An arginine, long and positively charged, stands out from a helix of the target, an Hha/YmoA family nucleoid-associated regulatory protein from the Klebsiella/Raoultella group. The binder facing it is a nanobody of 117 residues.

Target sequence: MREKAELPGRMELVRKLRRIHSKETLELVVAHMEEKLPSGQREVLRSAADHRRAELVTGQFFDRVPSYVWRYVR

Starting nanobody: QVQLQESGGGLVQPGGSLRLSCAASGSTIKNEFLGWYRQAPGKQREPVAISLAIGDTAYAEPVKGRFTISRDNAQNKVYLQMNSLKPEDTAVYYCWLDGDDGIGDSWGQGTQVTVSS

Co-folded model of the target and the binder:
């Protein structure tokens, strides 16, 4: 029987970051997480952080960020 | 409804230390997100230390290595140990607890920290 240690997926990270309601706090937490993650997982964190930035700027949650939203995310 | 009350602020000389306490009532402190913010005169409230879990804390760059957050879940308290204080640390310090149910964040009333010669 195989046992599988699961790494955090993109949406798992997004859900964790949804506890943060300000851009300034989000950036603090993301920078901290980036320092702790292996380089191979920083892309997943970056994707999740961008997703959360999109949610903050629009004021709504997404399962998948619509393409037009990315114009408002820096 | 969670109520937060900070204590331990005061006037201290540069290089000094203070330990802030935050007592929570009305609910148990969660193990996830909690921490401390501060607001200096004329500035916006900014995060200082955000605990993601016991032993896993994001610190704002100006306070790294000088401030340490800790939790006592049994006593329902959060602490901020502030060492090597500088005049730029002068601010009202607020305890913060994440509002899990869409109720929004819980904030204390604040405790003044003044670092002056």
């Amino acid at each position: 029987m195989r046992e599988k240690a699961e790494l955090p997926g993109r949406m798992e990270l997004v859900r964790k970051l949804r506890r943060i309601h300000s851009k300034e706090t989000l950036e603090l937490v993301v920078a901290h997480m980036e320092e702790k993650l292996p380089s191979g997982q920083r892309e997943v964190l970056r994707s999740a952080a961008d997703h959360r930035r999109a949610e903050l700027v629009t004021g709504q949650f997404f399962d998948r960020v619509p393409s037009y939203v990315w114009r408002y995310v820096r | 409804q969670v109520q937060l009350q900070e204590s331990g602020g005061g006037l201290v000389q540069p290089g000094g230390s203070l330990r802030l306490s935050c007592a929570a009532s009305g609910s148990t402190i969660k193990n996830e997100f909690l921490g401390w913010y501060r607001q200096a005169p004329g500035k916006q409230r900014e995060p200082v230390a955000i605990s993601l879990a016991i032993g896993d804390t994001a610190y704002a760059e100006p306070v790294k290595g000088r401030f340490t957050i800790s939790r006592d879940n049994a006593q329902n308290k959060v602490y901020l140990q502030m060492n090597s204080l500088k005049p730029e640390d002068t601010a009202v310090y607020y305890c913060w607890l994440d509002g899990d149910d869409g109720i929004g964040d819980s904030w204390g009333q604040g405790t003044q920290v003044t670092v002056s010669s």

That arginine is the target's Arg19. The site continues through a loop holding Ile20 and His21, then along a helical stretch from Glu24 to Lys36. Numbering is sequential along each chain and follows no antibody scheme.

All structures here are computed, and each effect comes from comparing modelled interfaces, not from measurement. Each candidate is built on the current lead, initially the starting nanobody, and judged against it.

## Candidate 1: Positions 33 and 50

In the binder, Phe33 of CDR1 rests against target Lys16, Arg19 and Ile20, and Ile50 of CDR2 against target Thr25 and Val29. As a result of Phe33Val + Ile50Val, predicted affinity decreases. Val33 reaches only Arg19, while Val50 keeps Thr25 and trades Val29 for Leu28. Binder Asp98 exchanges its salt bridge with Arg19 for a hydrogen bond to target His21, and binder Glu61 nears the like-charged target Glu35. The smaller side chains probably cover less surface, though neither is tested alone.

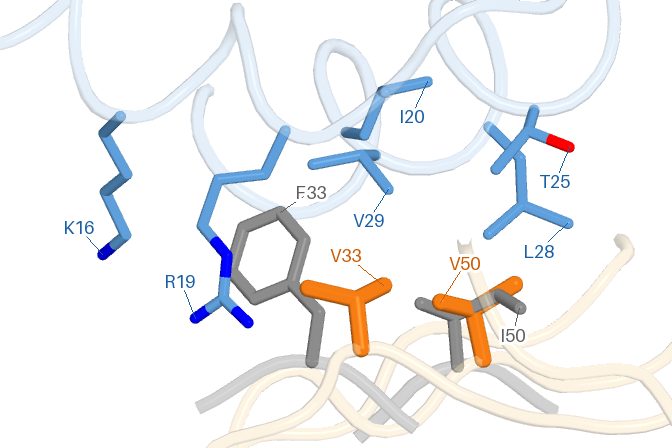
Phe33Val + Ile50Val near target Lys16, Arg19, Ile20, Thr25, Leu28 and Val29, with old side chains gray, new ones orange and target residues blue. The close-ups each come from a single predicted structure, whose polar contacts are dashed; a bond that most other predictions lack is treated as absent in the text.

## Candidate 2: Positions 33 and 96

Phe33Lys + Trp96Gln removes the same ring along with a CDR3 tryptophan that only grazes target Arg19. The change is predicted to hurt binding, and no reliable pose emerges. A lysine would bring positive charge beside target Lys16 and Arg19, a plausible penalty, but losing the tryptophan may also matter.

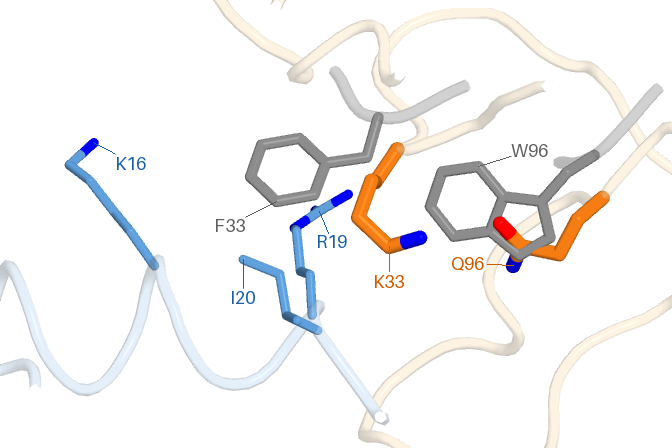
Phe33Lys + Trp96Gln, with target Lys16, Arg19 and Ile20.

## Candidate 3: Positions 50 and 100

Ile50 lies against target Thr25 and Val29, whereas Asp100 in CDR3 has no stable partner. In the mutant Ile50Leu + Asp100Thr, modelled target binding is diminished, and the binder's placement is uncertain. Leucine matches isoleucine in size but branches farther from the backbone, so it may fit differently. The two effects cannot be separated.

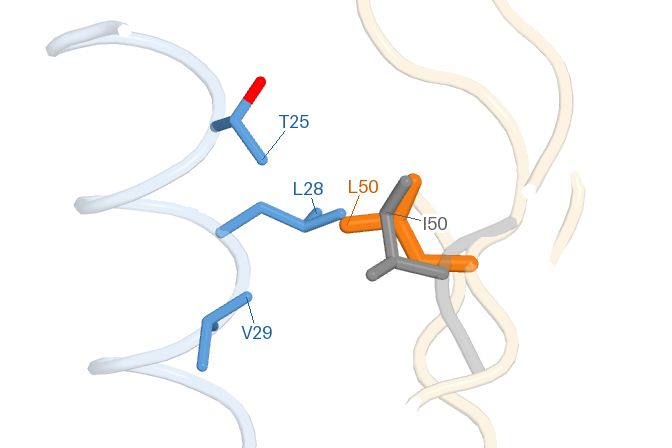
Ile50Leu, with target Thr25, Leu28 and Val29.

## Candidate 4: Positions 57 and 58

In CDR2, Thr57 makes a backbone hydrogen bond to target His32, and Ala58 nestles against target Leu28 and His32. The binder with Thr57His + Ala58Gln is predicted to underperform the current lead by a wide margin. It has no dependable pose. A backbone bond can in principle survive a new side chain, so crowding by the glutamine is a reasonable but unproven explanation.

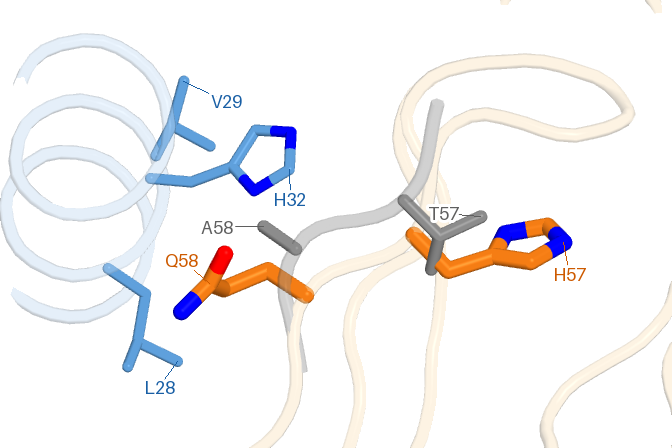
Thr57His + Ala58Gln, with target Leu28, Val29 and His32.

## Candidate 5: Positions 33 and 100

Phe33Pro + Asp100Gly replaces the ring covering target Lys16, Arg19 and Ile20, together with the unpartnered aspartate. Against the target, this variant is expected to perform worse than the current lead. Its docking is unresolved. Proline offers less surface than phenylalanine and constrains the backbone, either of which could disturb CDR1.

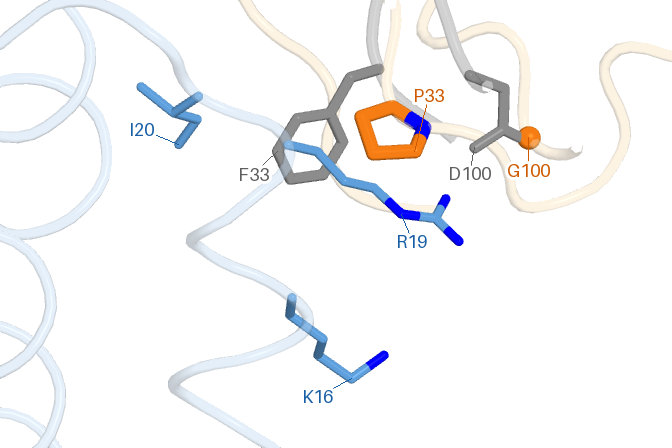
Phe33Pro + Asp100Gly, with target Lys16, Arg19 and Ile20.

## Candidate 6: Positions 32 and 56

Glu32 in CDR1 forms a salt bridge with target Arg19. Asp56 in CDR2 forms another with target Lys36 and hydrogen-bonds to target His32. With Glu32Pro + Asp56His, computed affinity drops steeply, leaving no trustworthy pose. The likely cause is the removal of acidic partners at both ends of the site.

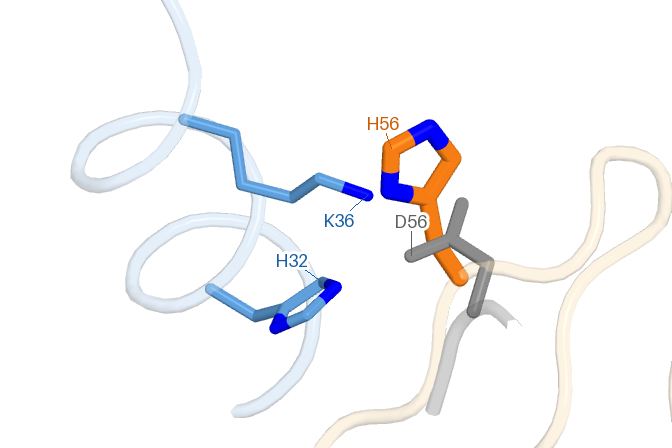
Asp56His laid onto the earlier design's pose, with target His32 and Lys36.

## Candidate 7: Positions 32 and 58

Glu32Asp + Ala58Gly shortens the acid paired with target Arg19 and deletes the methyl group touching target Leu28 and His32. The change is predicted to hurt binding severely, and the complex cannot be modelled with confidence. Conservative substitutions can be costly: aspartate may fall short of the arginine, and glycine may leave a gap.

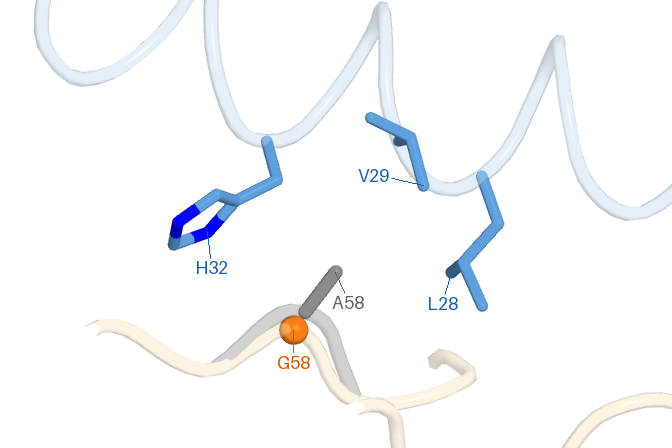
Ala58Gly laid onto the earlier design's pose, with target Leu28, Val29 and His32.

## Candidate 8: Positions 59 and 105

Tyr59 in CDR2 brushes target Leu28, and Asp105 in CDR3 hydrogen-bonds to target His21. The mutant Tyr59Thr + Asp105Leu shows diminished binding in the prediction, without a settled pose. Leucine's side chain cannot hydrogen-bond to the histidine, although the tyrosine may account for some of the loss.

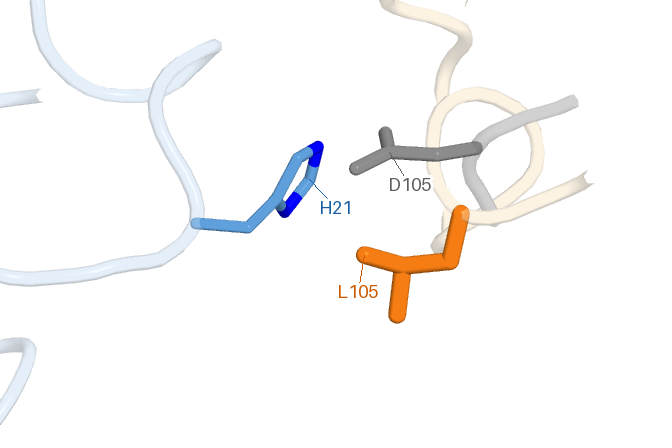
Asp105Leu, with target His21.

## Candidate 9: Position 52

Leu52 in CDR2 makes a nonpolar contact with target Val29. The binder with Leu52Gly is predicted to fall far behind the current lead, and its position on the target becomes unclear. This single substitution shows that the leucine matters. Glycine presumably uncovers the valine and loosens the loop.

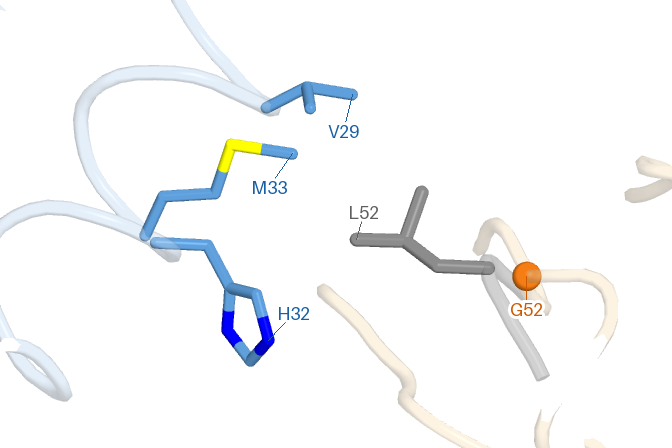
Leu52Gly laid onto the earlier design's pose, with target Val29, His32 and Met33.

## Candidate 10: Positions 56 and 98

Asp56 engages target His32 and Lys36, while Asp98 in CDR3 lies against target Arg19 and forms a salt bridge with it. The Asp56Tyr + Asp98Tyr variant performs far worse than the current lead in the model. No convincing pose is found. Bulky, neutral rings are probably poor stand-ins for small acids facing basic residues.

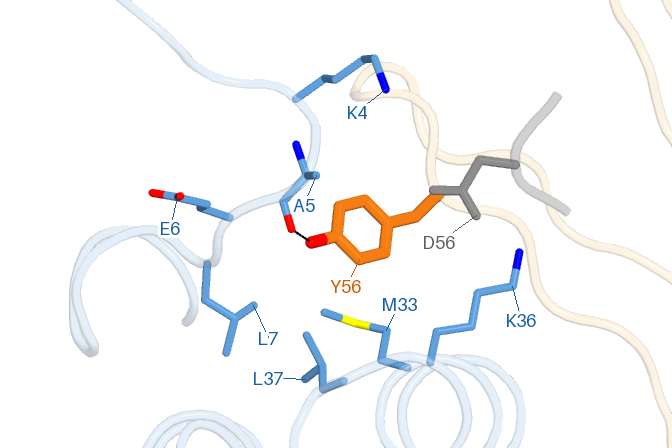
Asp56Tyr, with target Lys4, Ala5, Glu6, Leu7, Met33, Lys36 and Leu37.

## Candidate 11: Position 104

Gly104 in CDR3 has no lasting contact with the target. As a result of Gly104Ser, predicted affinity increases, and this candidate becomes the current lead. The serine only skims target His21, but the backbone of binder Gly102 gains a hydrogen bond to that histidine. Serine is less flexible than glycine and may steady the loop in a useful shape.

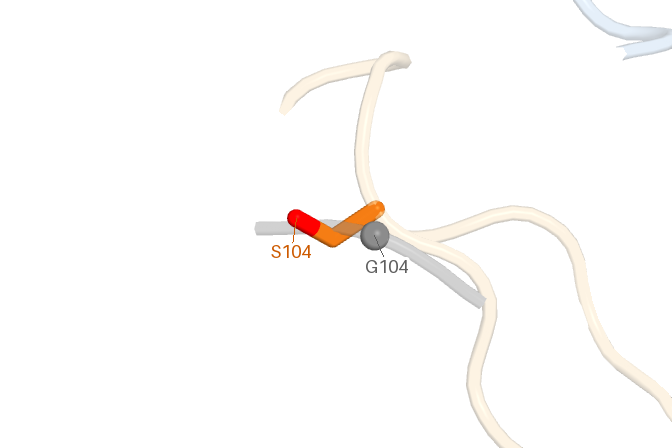
Gly104Ser, with no target residue close enough to be drawn.

## Candidate 12: Position 58

Ala58Val enlarges the side chain set against target Leu28 and His32. The change is expected to hurt binding. Valine keeps both contacts, but binder Ile50 loses its hold on target Val29. The extra bulk seems to push neighbouring surfaces apart.

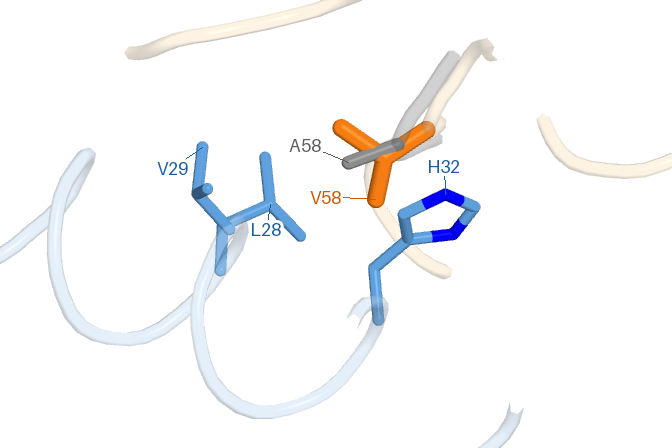
Ala58Val, with target Leu28, Val29 and His32.

## Candidate 13: Positions 101 and 105

Within CDR3, Asp101 has no regular partner and Asp105 hydrogen-bonds to target His21. In the mutant Asp101Gly + Asp105Glu, modelled binding is enhanced, so both substitutions join the current lead. Gly101 lightly touches target Arg19, and Glu105 lies against His21. Binder Asp98 gains a hydrogen bond to His21 as Gly102 loses its own. The loop appears to resettle around the histidine, but neither substitution can be credited alone.

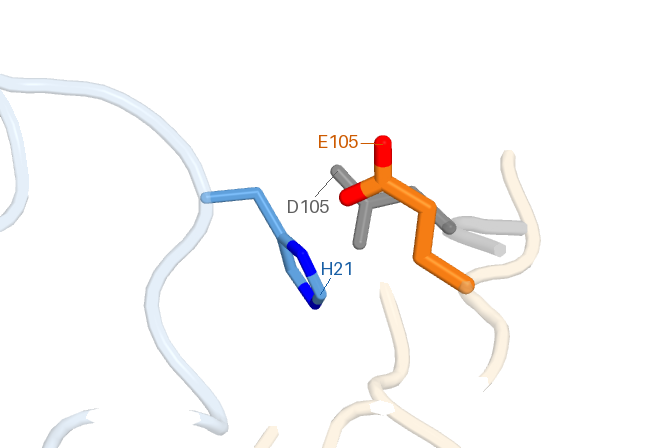
Asp105Glu, with target His21.

## Candidate 14: Positions 59 and 104

Tyr59 and Ser104 make only glancing contacts, with target Leu28 and His21 respectively. The binder with Tyr59Glu + Ser104Trp is predicted to trail the current lead badly. Glu59 still grazes Leu28, and Trp104 finds no steady partner. Binder Asn31 gains a backbone hydrogen bond to target Arg19, while binder Ala58 loses a contact with target Val29. These small shifts do not explain so large a loss.

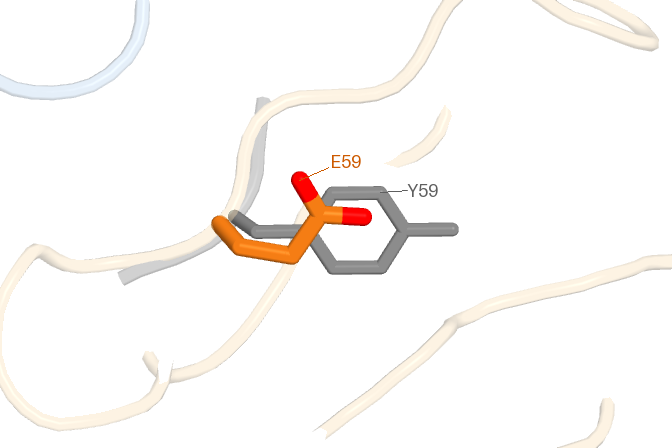
Tyr59Glu, with no target residue close enough to be drawn.

## Candidate 15: Position 58

In the current lead, Ala58 fits against target Leu28, Val29 and His32. The Ala58Phe variant is expected to perform far worse than that design, and it yields no credible pose. Since valine is also unfavorable here, the space probably suits little more than a methyl group.

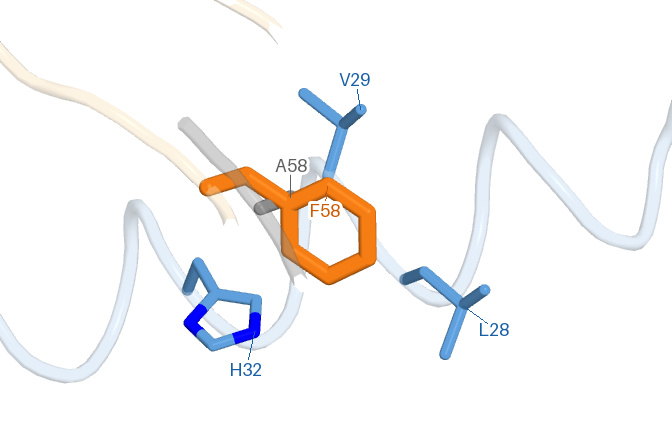
Ala58Phe, with target Leu28, Val29 and His32.

## Candidate 16: Positions 33 and 102

Phe33 covers target Lys16, Arg19 and Ile20, and Gly102 in CDR3 just reaches target Arg18, Arg19 and His21. With Phe33Glu + Gly102Glu, computed affinity falls sharply and the pose is undetermined. Acids might seem suited to this basic patch, but charge probably cannot replace the ring's broad nonpolar contact. Glu102 may also strain its loop.

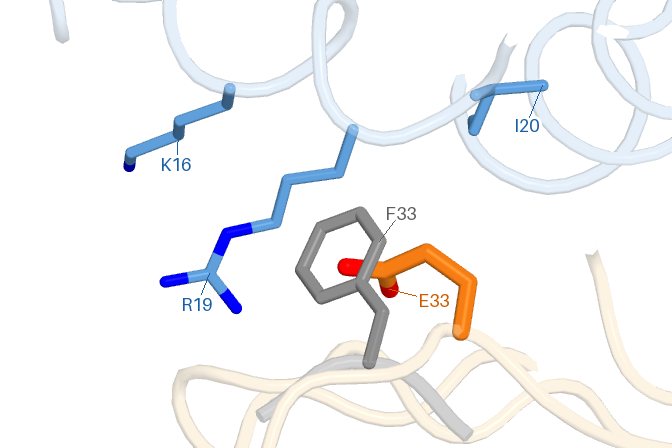
Phe33Glu, with target Lys16, Arg19 and Ile20.

## Candidate 17: Position 98

Asp98 now lies against target Arg19, forms a salt bridge with it and hydrogen-bonds to target His21. The Asp98Leu change is predicted to hurt binding greatly, with no secure placement of the binder. Leucine has a similar branched shape but no polar atoms in its side chain, suggesting that this spot needs polar interactions.

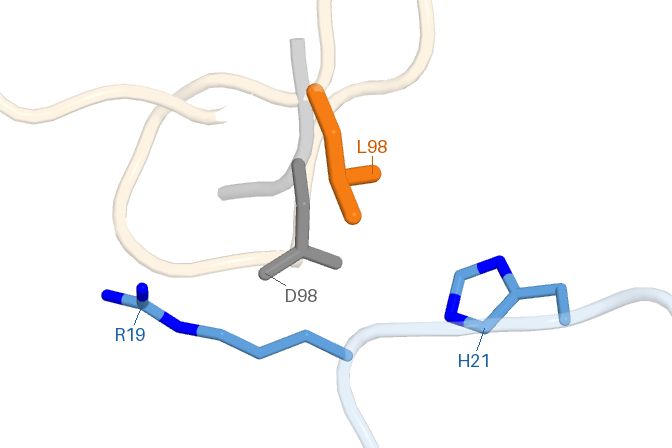
Asp98Leu, with target Arg19 and His21.

## Candidate 18: Positions 99 and 100

Neither Gly99 nor Asp100 in CDR3 touches the target consistently. The mutant Gly99Leu + Asp100Gly shows enhanced binding in the prediction and becomes the current lead. The new residues make no steady contact either. Binder Asn31 gains a backbone hydrogen bond to target Arg19, while binder Asp98 loses its salt bridge there. The contacts do not clearly explain the gain, which may reflect a changed loop shape.

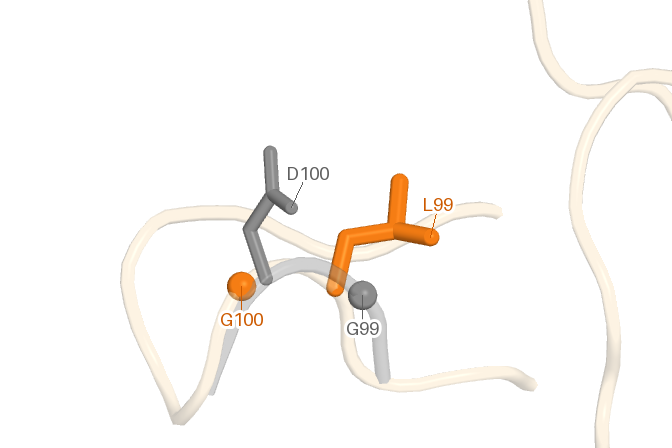
Gly99Leu + Asp100Gly, with no target residue close enough to be drawn.

## Candidate 19: Position 56

Asp56 hydrogen-bonds to target His32 and forms a salt bridge with target Lys36. The binder with Asp56Asn is predicted to underperform the current lead by a large margin. Asparagine keeps the hydrogen bond but loses the salt bridge. Because the two side chains are nearly the same size, the negative charge is very likely what matters.

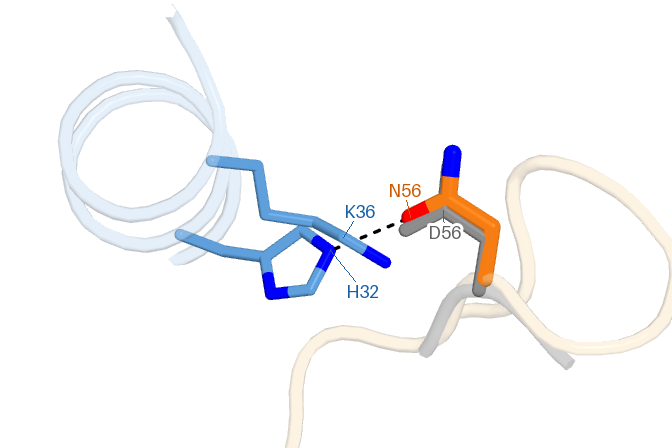
Asp56Asn, with target His32 and Lys36.

## What this target wants

The best design is candidate 18, carrying Gly99Leu + Asp100Gly + Asp101Gly + Gly104Ser + Asp105Glu. Its interface is modelled with confidence, and its predicted binding is far better than that of the starting nanobody.

Final nanobody: QVQLQESGGGLVQPGGSLRLSCAASGSTIKNEFLGWYRQAPGKQREPVAISLAIGDTAYAEPVKGRFTISRDNAQNKVYLQMNSLKPEDTAVYYCWLDLGGGISESWGQGTQVTVSS

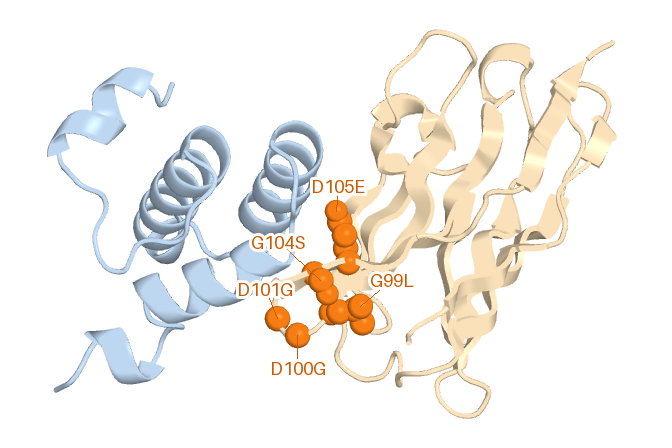
The whole final complex, with the target pale blue, the binder pale orange and side chains that differ from the start as orange spheres.

Along the target's helical face, the predictions favor close-fitting nonpolar side chains: binder Ile50 against Thr25 and Val29, Leu52 against Val29 and Met33, and the small Ala58 against Leu28, Val29 and His32. Binder Asp56 supplies a negative charge for target Lys36 and, like the backbone of Thr57, hydrogen-bonds to target His32. Framework Tyr37 and Pro47, never varied, add contacts around target Thr25.

Around target Arg19, the predictions favor keeping the binder's aromatic Phe33 and acidic Glu32, though both were changed only in pairs. Binder Asp98 appears to need its polar side chain, which touches Arg19 and hydrogen-bonds to target His21 even without the salt bridge. Binder Glu105 also rests against His21.

Every predicted gain comes from CDR3 positions with little or no target contact, or from a pair that includes the modest lengthening of Asp105. The predictions therefore favor tuning that loop while preserving the established contacts. They argue against enlarging Ala58, stripping the side chain from Leu52, neutralizing Asp56 or making position 98 nonpolar.